A nanobody against the UPF0434 protein YM304_28480

The surface this nanobody covers on YM304_28480, a small UPF0434 protein from Actinomycetota, is made of a helix near the N-terminus and several neighbouring loops. It is mostly hydrophobic, with a few acidic side chains and some accessible backbone. Nothing here was measured: the structures and the effects on binding are all computed predictions.

Target: MTLSADLLSILACPDDHGPLYYIESESVLYNPRLTRTYAVRDGIPVMLIDEATTVDAAEHDRLMQIVESDGIAPTFAD

Starting nanobody: QVQLVESGGGSVQAGGSLRLSCAASGSTSSIKSAGWFRQAPGKEREGVAALLVEIRAPYYADSVKGRFTVSLDNAKNTVYLQMNSLKPEDTALYYCAASTELRPIRLLDSDFDYWGQGTQVTVSA

Backbone model:
């Protein structure tokens, strides 16, 4: 299953309400401002702060390299 | 096209609980998001909680996280706000809001198209 384009185009972080990066290869929606991942399970985002994972600086750099190499746009423009 | 009616407001002592209800009627299958705002006297209306209906993704203001829960009963076309551990600063007129457009939920008035009349919540010390 895949996250629909219509839904993806409006997904916001439940904490800071800003845009996210959908990194499909990692099955996450990523907030680079809070260094936080939200899981996507079978095309369903788990948009819960309590179930999110905060990553360290090395993992942040790795995820952002995927974003850049794959040309991933944020879910919406601020 | 969408009408919203709030209920469940009232007076409670600090530390208490209340559950607000927002009954939706009209074109309810078109609702994409629904939520709650509040306005205390002399303050601007602020977003409290909202739900992105399709995936039931909840969004909360920092001031209510951990204490309030937004939920939806599709069978009754009703959105709830469960308010626990209430504080005097939660005293306000609470409004239900809904949108039939798919928009980012930022808890801003402009994210919502339809509004209820409000229900008063008063929390005494």
């Amino acid at each position: 299953m895949t996250l629909s384009a219509d839904l993806l185009s409006i997904l916001a972080c439940p904490d800071d309400h800003g845009p996210l990066y959908y990194i499909e290869s990692e099955s996450v929606l990523y907030n680079p401002r809070l260094t936080r991942t939200y899981a996507v399970r079978d095309g369903i985002p788990v948009m819960l702060i309590d179930e999110a994972t905060t990553v360290d600086a090395a993992e942040h750099d790795r995820l952002m390299q995927i974003v850049e190499s794959d040309g991933i746009a944020p879910t919406f423009a601020d | 096209q969408v009408q919203l009616v709030e209920s469940g407001g009232g007076s409670v002592q600090a530390g208490g609980s209340l559950r607000l209800s927002c009954a939706a009627s009209g074109s309810t299958s078109s609702i994409k998001s629904a939520g709650w705002f509040r306005q205390a006297p002399g303050k601007e209306r602020e977003g409290v909680a909202a739900l992105l209906v399709e995936i039931r993704a909840p969004y909360y203001a920092d001031s209510v996280k951990g204490r309030f829960t937004v939920s939806l009963d599709n069978a009754k076309n009703t959105v709830y706000l469960q308010m626990n551990s209430l504080k005097p600063e939660d005293t306000a007129l609470y409004y239900c809001a809904a949108s039939t457009e798919l928009r980012p939920i930022r808890l801003l008035d402009s994210d919502f198209d339809y509004w209820g009349q409000g229900t008063q919540v008063t929390v005494s010390a």

Numbering runs sequentially along each chain, without an antibody scheme, and every mutation is in the nanobody. At the start, its CDR2 lies across the target's Leu7, Ile10, Ala12 to Pro14, Pro45, Met47 and Leu48, while CDR3 meets Asp6, Ile10, His17 and Phe76. From the framework, Lys65 forms a salt bridge with the target's Asp15, and Asp62 sits close to that same negative charge. Each mutant is built on the running best, initially this design, and compared with it.

We begin with Tyr59 to Met and Arg103 to Val. Tyr59, in CDR2, hydrogen-bonds to the backbone of the target's Ala12 and rests against Ala12, Cys13 and Pro14, while Arg103, in CDR3, just grazes Ile10. The calculation strongly disfavors the pair and finds no reliable placement for the nanobody. Methionine has neither ring nor hydroxyl, a plausible cause, though the valine may contribute.

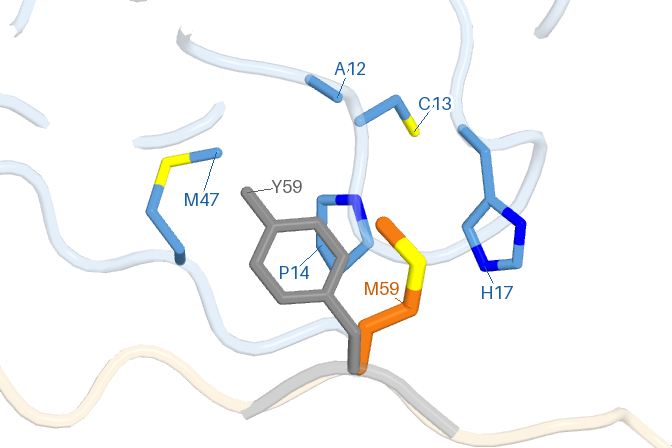
Tyr59 to Met, laid onto the earlier pose near Ala12, Cys13 and Pro14, with the old side chain gray, the new one orange and target residues blue. Here and below, any dashes link polar atoms that lie close in one sampled model; the discussion ignores those that don't recur across predictions.

The next mutant combines Ile55 to Met with Tyr59 to Phe. Ile55, also in CDR2, touches the target's Leu7 and Pro45, and Tyr59 has its bond to Ala12. Predicted affinity falls steeply, and the pose is again uncertain. Phenylalanine removes only the hydroxyl, which hints that the hydrogen bond matters, but a flexible methionine could also fit less well than isoleucine.

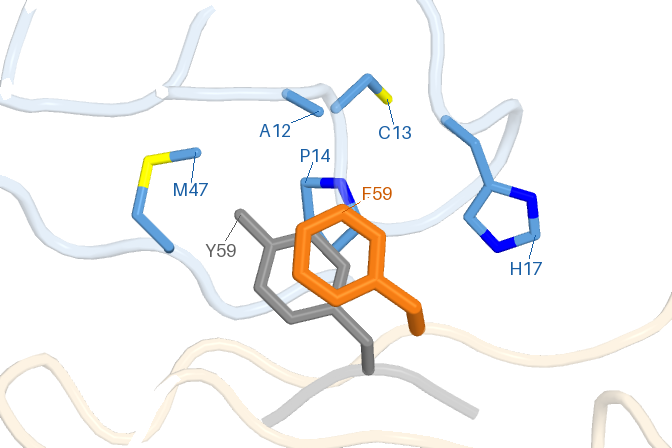
Tyr59 to Phe beside the target's Ala12, Cys13 and Pro14.

In CDR3, Leu102 to Tyr comes with Pro104 to Arg. The leucine lies against Asp6 and Ile10 of the target's helix, and the proline against Ile10 and Phe76. This mutant is predicted to bind more tightly and becomes the running best. Tyr102 covers Asp6 and Leu7, while Arg104 keeps the proline's contacts and adds a salt bridge to the target's Asp78. Arginine seems well suited, with a hydrocarbon stem for the nonpolar patch and a charged tip for the acid beyond. The nanobody's Asp62 also leaves the vicinity of Asp15, and its Leu107 loses His17, so the gain has no single clear source.

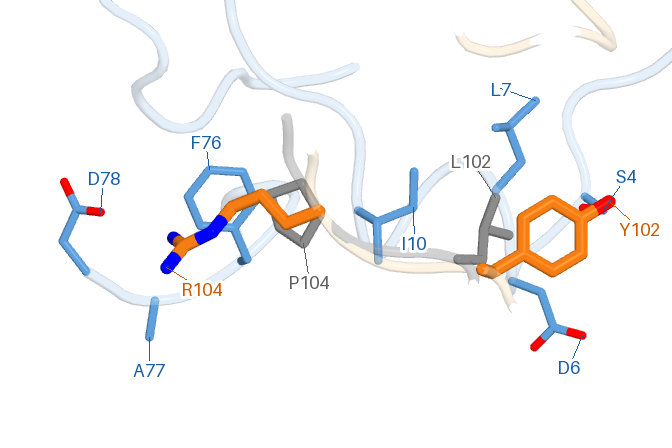
Leu102 to Tyr and Pro104 to Arg, with the target's Asp6, Leu7, Ile10, Phe76 and Asp78.

Leu52 to Ile alters a CDR2 residue that at this stage touches the target's Ile10. The modelled interaction gets stronger, and the isoleucine is carried forward. It keeps that contact, and the nanobody's Tyr102 now reaches Ile10 as well. Moving the branch closer to the backbone probably lets both side chains settle better around the helix.

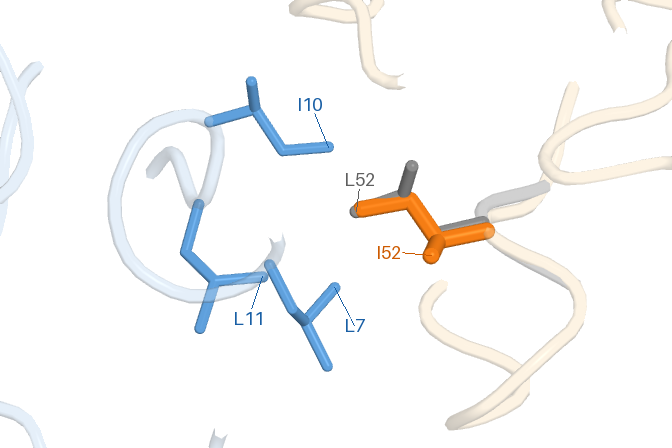
Leu52 to Ile facing the target's Leu7, Ile10 and Leu11.

Ile52 to Lys and Tyr102 to Ile then change both of those residues, the first touching the target's Ile10 and the second spanning Asp6, Leu7 and Ile10. Together they are expected to hurt badly, and no dependable complex emerges. Burying a lysine against a hydrophobic helix face would be costly, and losing the ring may add to the penalty.

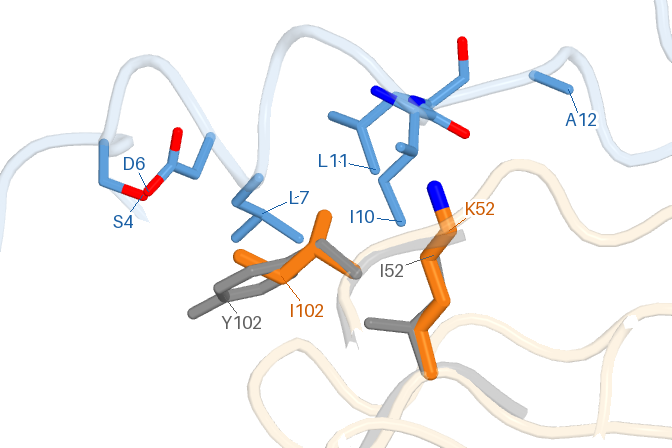
Ile52 to Lys and Tyr102 to Ile, laid onto the earlier pose by the target's Asp6, Leu7 and Ile10.

Pro58 to Phe is paired with Tyr59 to Phe. The proline, in CDR2, contacts the target's Leu48, and the tyrosine holds Ala12 and Pro14. Binding is predicted to be much weaker. Phe58 still meets Leu48, but Phe59 keeps only Pro14. CDR2 appears to shift: the nanobody's Arg56 makes backbone hydrogen bonds with the target's Pro45 and Met47, and Ile55 gains Ile44, while Ile52 and Ile55 let go of the helix. The new bonds evidently do not repay the losses.

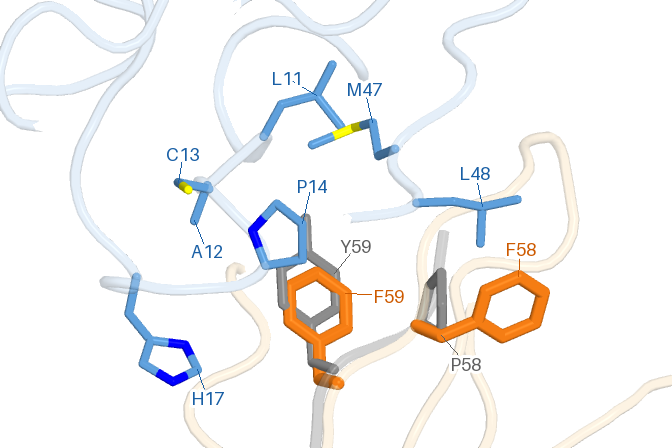
Pro58 to Phe and Tyr59 to Phe near the target's Ala12, Pro14 and Leu48.

Tyr59 to Ile, made alone, replaces the side chain that bonds to the target's Ala12 and leans on Pro14. Predicted affinity drops sharply. Ile59 makes no lasting contact with the target, presumably because it is too short and has no polar tip. With no accompanying mutation, this loss can be assigned to position 59.

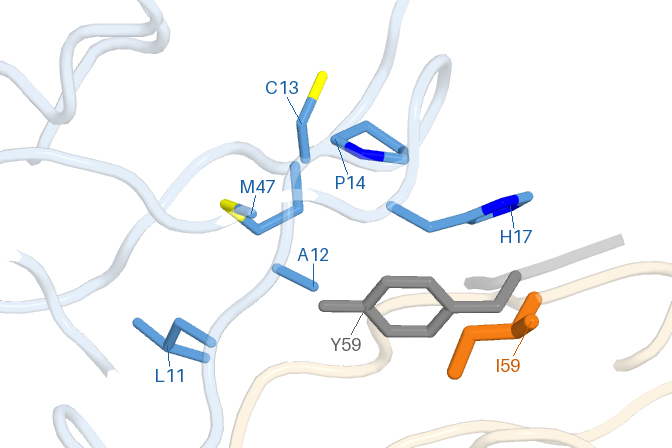
Tyr59 to Ile beside the target's Ala12, Cys13 and Pro14.

Ser33 to Gln, in CDR1, and Leu107 to Phe, in CDR3, involve residues with no consistent target contact in the running best. The calculation favors this mutant, and both mutations are kept. Gln33 brushes the target's Ile10, Phe107 brushes His17, and the nanobody's Ile52 gains a contact with Leu7. Larger side chains may fill out the rim, but such light contacts do not establish which one helps.

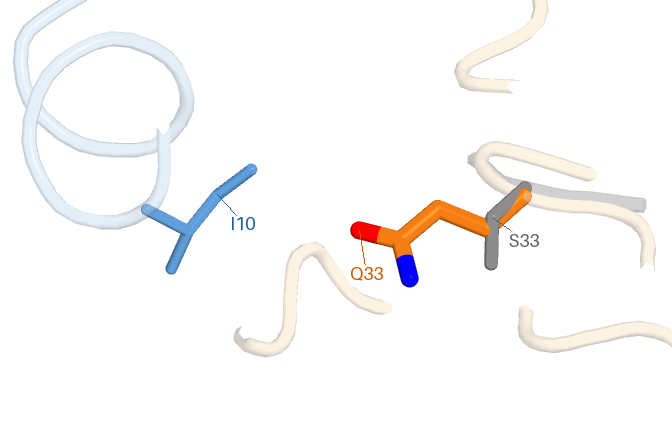
Ser33 to Gln near the target's Ile10.

Next come Glu54 to Ile and Asp109 to Glu. Glu54, in CDR2, lies against the target's Met1, while Asp109, in CDR3, has no regular partner on the target. Predicted affinity is essentially unchanged, and the running best stays. Ile54 still touches Met1 and Glu109 remains out of contact, so the interface is much as before.

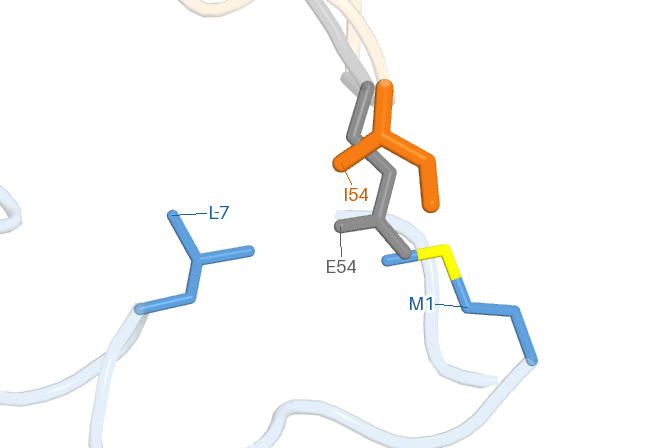
Glu54 to Ile with the target's Met1 and Leu7.

Ala57 to Ile enlarges a CDR2 residue that sits against the target's Met47, and Arg103 to Leu replaces one that skims Ile10. The pair is heavily disfavored by the calculation, which cannot settle on a binding mode. A branched side chain may crowd the loop around Met47, or the arginine may support CDR3 in a way its target contacts do not reveal.

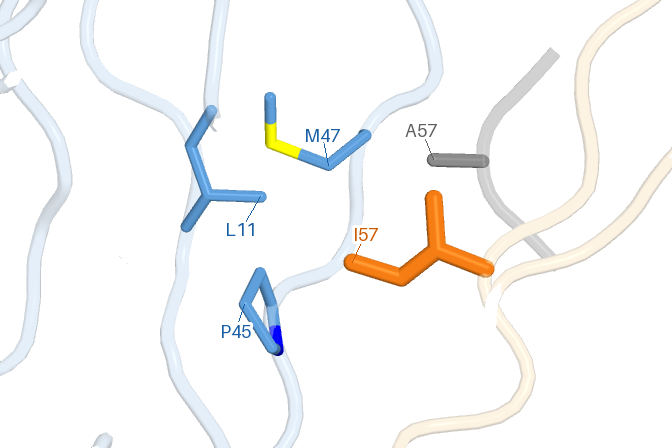
Ala57 to Ile near the target's Leu11, Pro45 and Met47.

Glu54 to Asp shortens the side chain touching the target's Met1, while Tyr102 to Lys replaces the ring over Asp6, Leu7 and Ile10. The modelled interaction gets far weaker. Asp54 no longer holds Met1, Lys102 keeps only Ile10, and the nanobody's Ile52 loses Leu7. Although lysine could in principle pair with Asp6, no salt bridge appears, and reduced coverage of the helix is a likely cost.

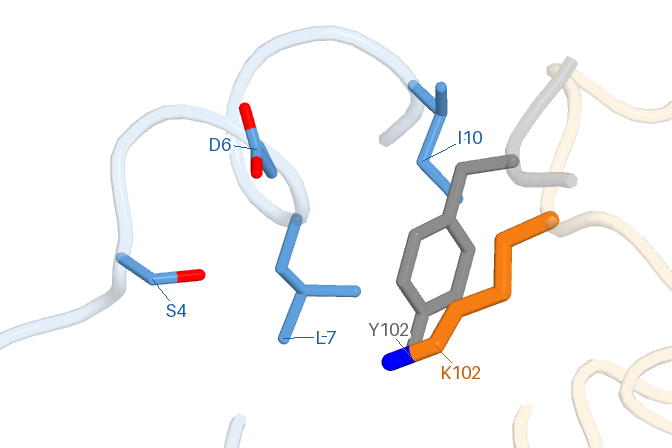
Tyr102 to Lys over the target's Asp6, Leu7 and Ile10.

Another mutant joins Ala57 to Lys with Tyr59 to Phe, changing the residues that meet the target's Met47 and its Ala12 and Pro14, respectively. It is predicted to bind much more weakly, with no trustworthy pose. A charge beside nonpolar Met47 and the missing hydroxyl could each be responsible.

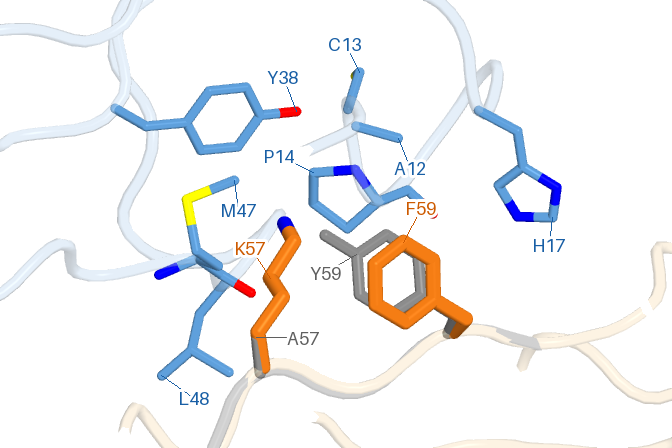
Ala57 to Lys and Tyr59 to Phe, laid onto the earlier pose near the target's Ala12, Pro14 and Met47.

Ile55 to Trp comes with Phe107 to Leu. The isoleucine now nestles among the target's Met1, Leu7 and Pro45, and the phenylalanine lightly touches His17. The combination is expected to hurt a great deal, and the nanobody's position becomes uncertain. Tryptophan may be too bulky for that niche, though the change at 107 clouds the attribution.

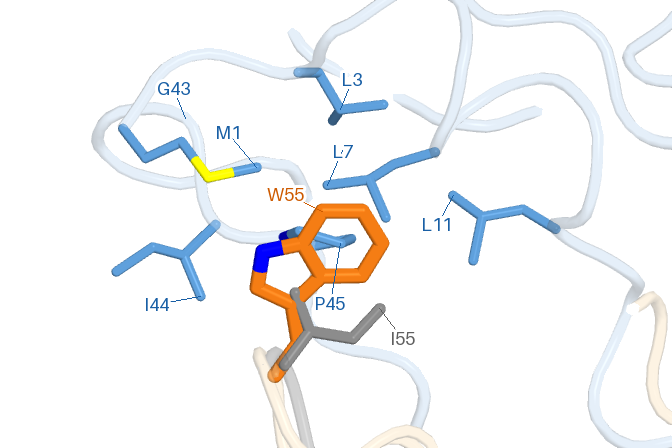
Ile55 to Trp among the target's Met1, Leu7 and Pro45.

Pro58 to Ala, on its own, trims the residue that contacts the target's Leu48. The modelled interaction is about as strong as before, and the proline stays. Ala58 only grazes Pro14, and the salt bridge from the nanobody's Lys65 to Asp15 disappears. Neither that bridge nor the Leu48 contact therefore seems essential.

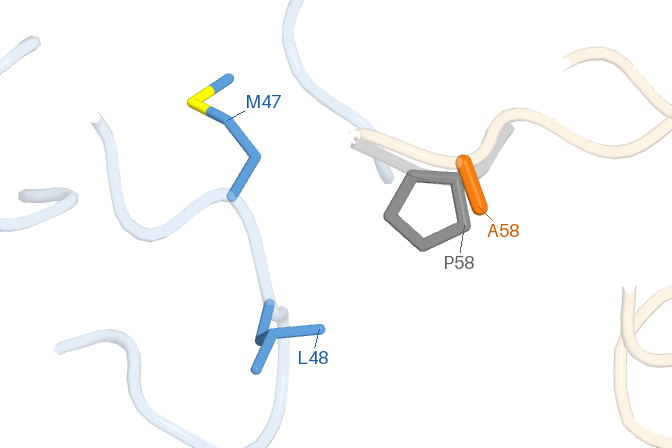
Pro58 to Ala near the target's Met47 and Leu48.

Tyr102 to Leu and Phe107 to Leu restore the starting residues at two CDR3 sites, one covering the target's Asp6, Leu7 and Ile10, the other at the edge of His17. Predicted affinity falls. Both leucines reach the same target residues as the rings did, but the nanobody's Arg104 loses Ile10. One or both aromatics may offer a broader surface or help hold CDR3 in shape.

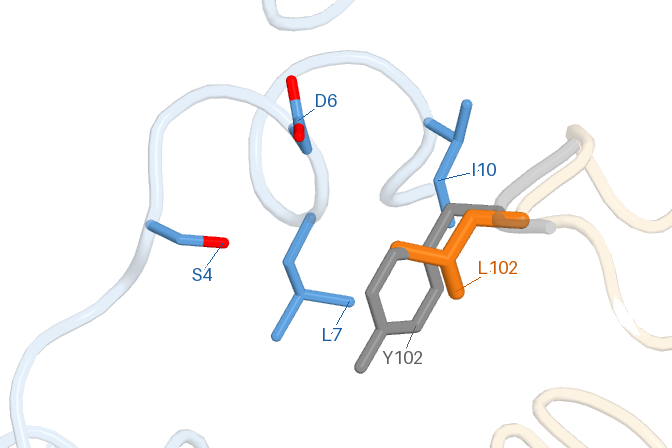
Tyr102 to Leu against the target's Asp6, Leu7 and Ile10.

Glu54 to Ile now appears alone, at the contact with the target's Met1. The calculation has no real preference, so the glutamate remains. Isoleucine touches Met1 too, suggesting that this contact does not depend on charge, and that the earlier Asp109 to Glu also had little effect.

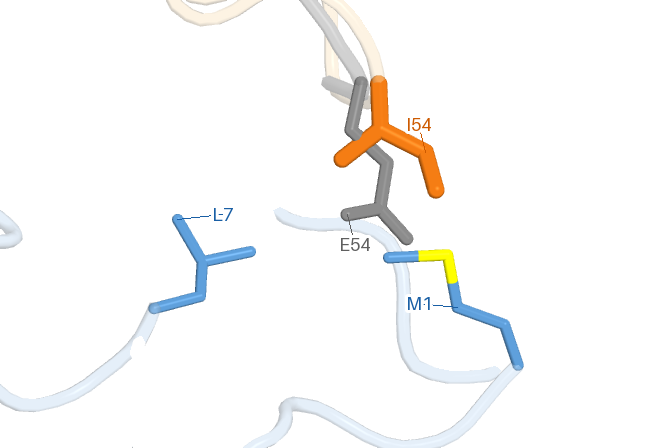
Glu54 to Ile alongside the target's Met1 and Leu7.

Gln33 to Tyr and Phe107 to Arg replace the residues that brush the target's Ile10 and His17, respectively. Much weaker binding is predicted. Tyr33 makes no stable contact, whereas Arg107 spreads over Ala12, His17 and Phe76, and the nanobody's Arg104 loses Ile10. The added contacts do not explain the result, but a second positive charge near Arg104, with no salt bridge of its own, may be unfavorable.

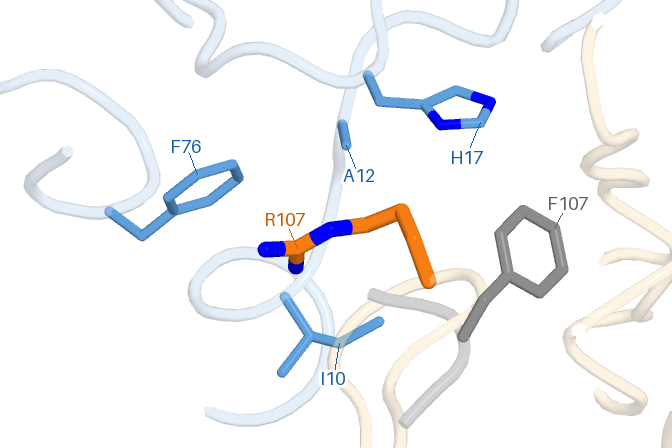
Phe107 to Arg near the target's Ala12, His17 and Phe76, with the old binder laid onto the new pose.

Ile55 to Leu and Tyr59 to Leu alter the contact with the target's Met1, Leu7 and Pro45 and the one with Ala12 and Pro14. The modelled interaction weakens greatly. Leu55 gives up Met1, Leu59 touches Pro14 and His17 without bonding to Ala12, and the nanobody's Ile52 loses Leu7. This fits the other replacements of Tyr59, none of which can supply its side-chain hydrogen bond.

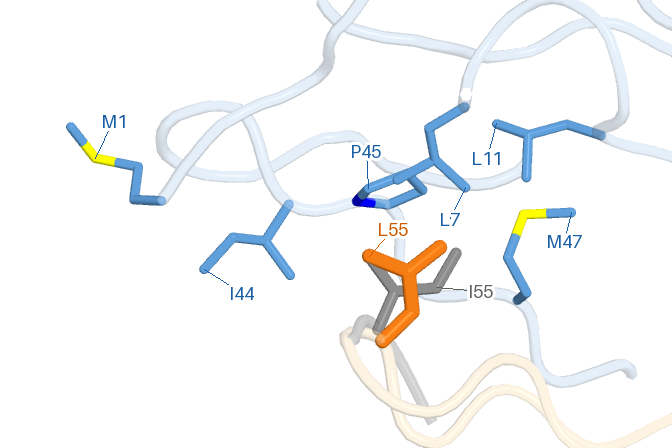
Ile55 to Leu among the target's Met1, Leu7 and Pro45.

Ala57 to Trp, made alone, puts a large ring where a methyl group meets the target's Met47. The calculation disfavors it. Trp57 reaches Leu11, Pro14, Leu29, Tyr38, Pro45 and Met47 and hydrogen-bonds to the Ala12 backbone, while the nanobody's Pro58 loses Leu48. So extensive a fit does not account for the decline, although making room for the ring may strain the loop or the target.

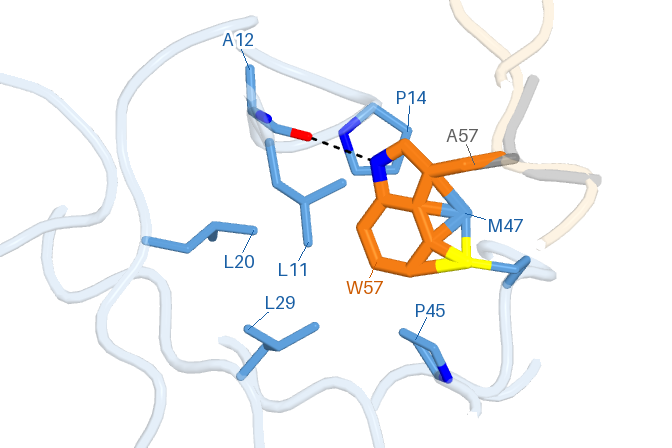
Ala57 to Trp among the target's Leu11, Ala12, Pro14, Leu29, Pro45 and Met47.

The best design overall carries Ser33 to Gln, Leu52 to Ile, Leu102 to Tyr, Pro104 to Arg and Leu107 to Phe. It is predicted to bind far more tightly than the starting nanobody, with a confidently modelled interface that also includes a backbone hydrogen bond from its Tyr60 to the target's His17.

Final nanobody: QVQLVESGGGSVQAGGSLRLSCAASGSTSSIKQAGWFRQAPGKEREGVAALIVEIRAPYYADSVKGRFTVSLDNAKNTVYLQMNSLKPEDTALYYCAASTEYRRIRFLDSDFDYWGQGTQVTVSA

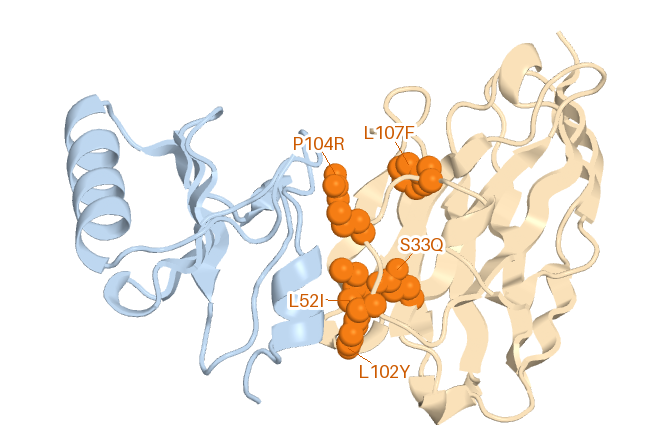
The whole final complex, with the target pale blue, the nanobody pale orange and side chains that differ from the start as orange spheres.

The predictions favor a binder that covers the target's Leu7 and Ile10 with well-fitted nonpolar surface, here Ile52, Ile55 and the ring of Tyr102, and that reaches the Ala12 backbone with Tyr59. Every mutant lacking that tyrosine is predicted to bind far more weakly. Position 57 does best small, as alanine against the target's Met47, and arginine at 104 suits the span from Ile10 and Phe76 to Asp78. Gln33 and Phe107 are favored as a pair at the rim, while position 54 tolerates isoleucine and 58 tolerates alanine. The calculations argue against replacing Tyr59 and against bulk at 57 and, less certainly because other mutations came along, against bulk at 55, lysine on the helix face at 52 or 102, arginine at 107, and removing Arg103.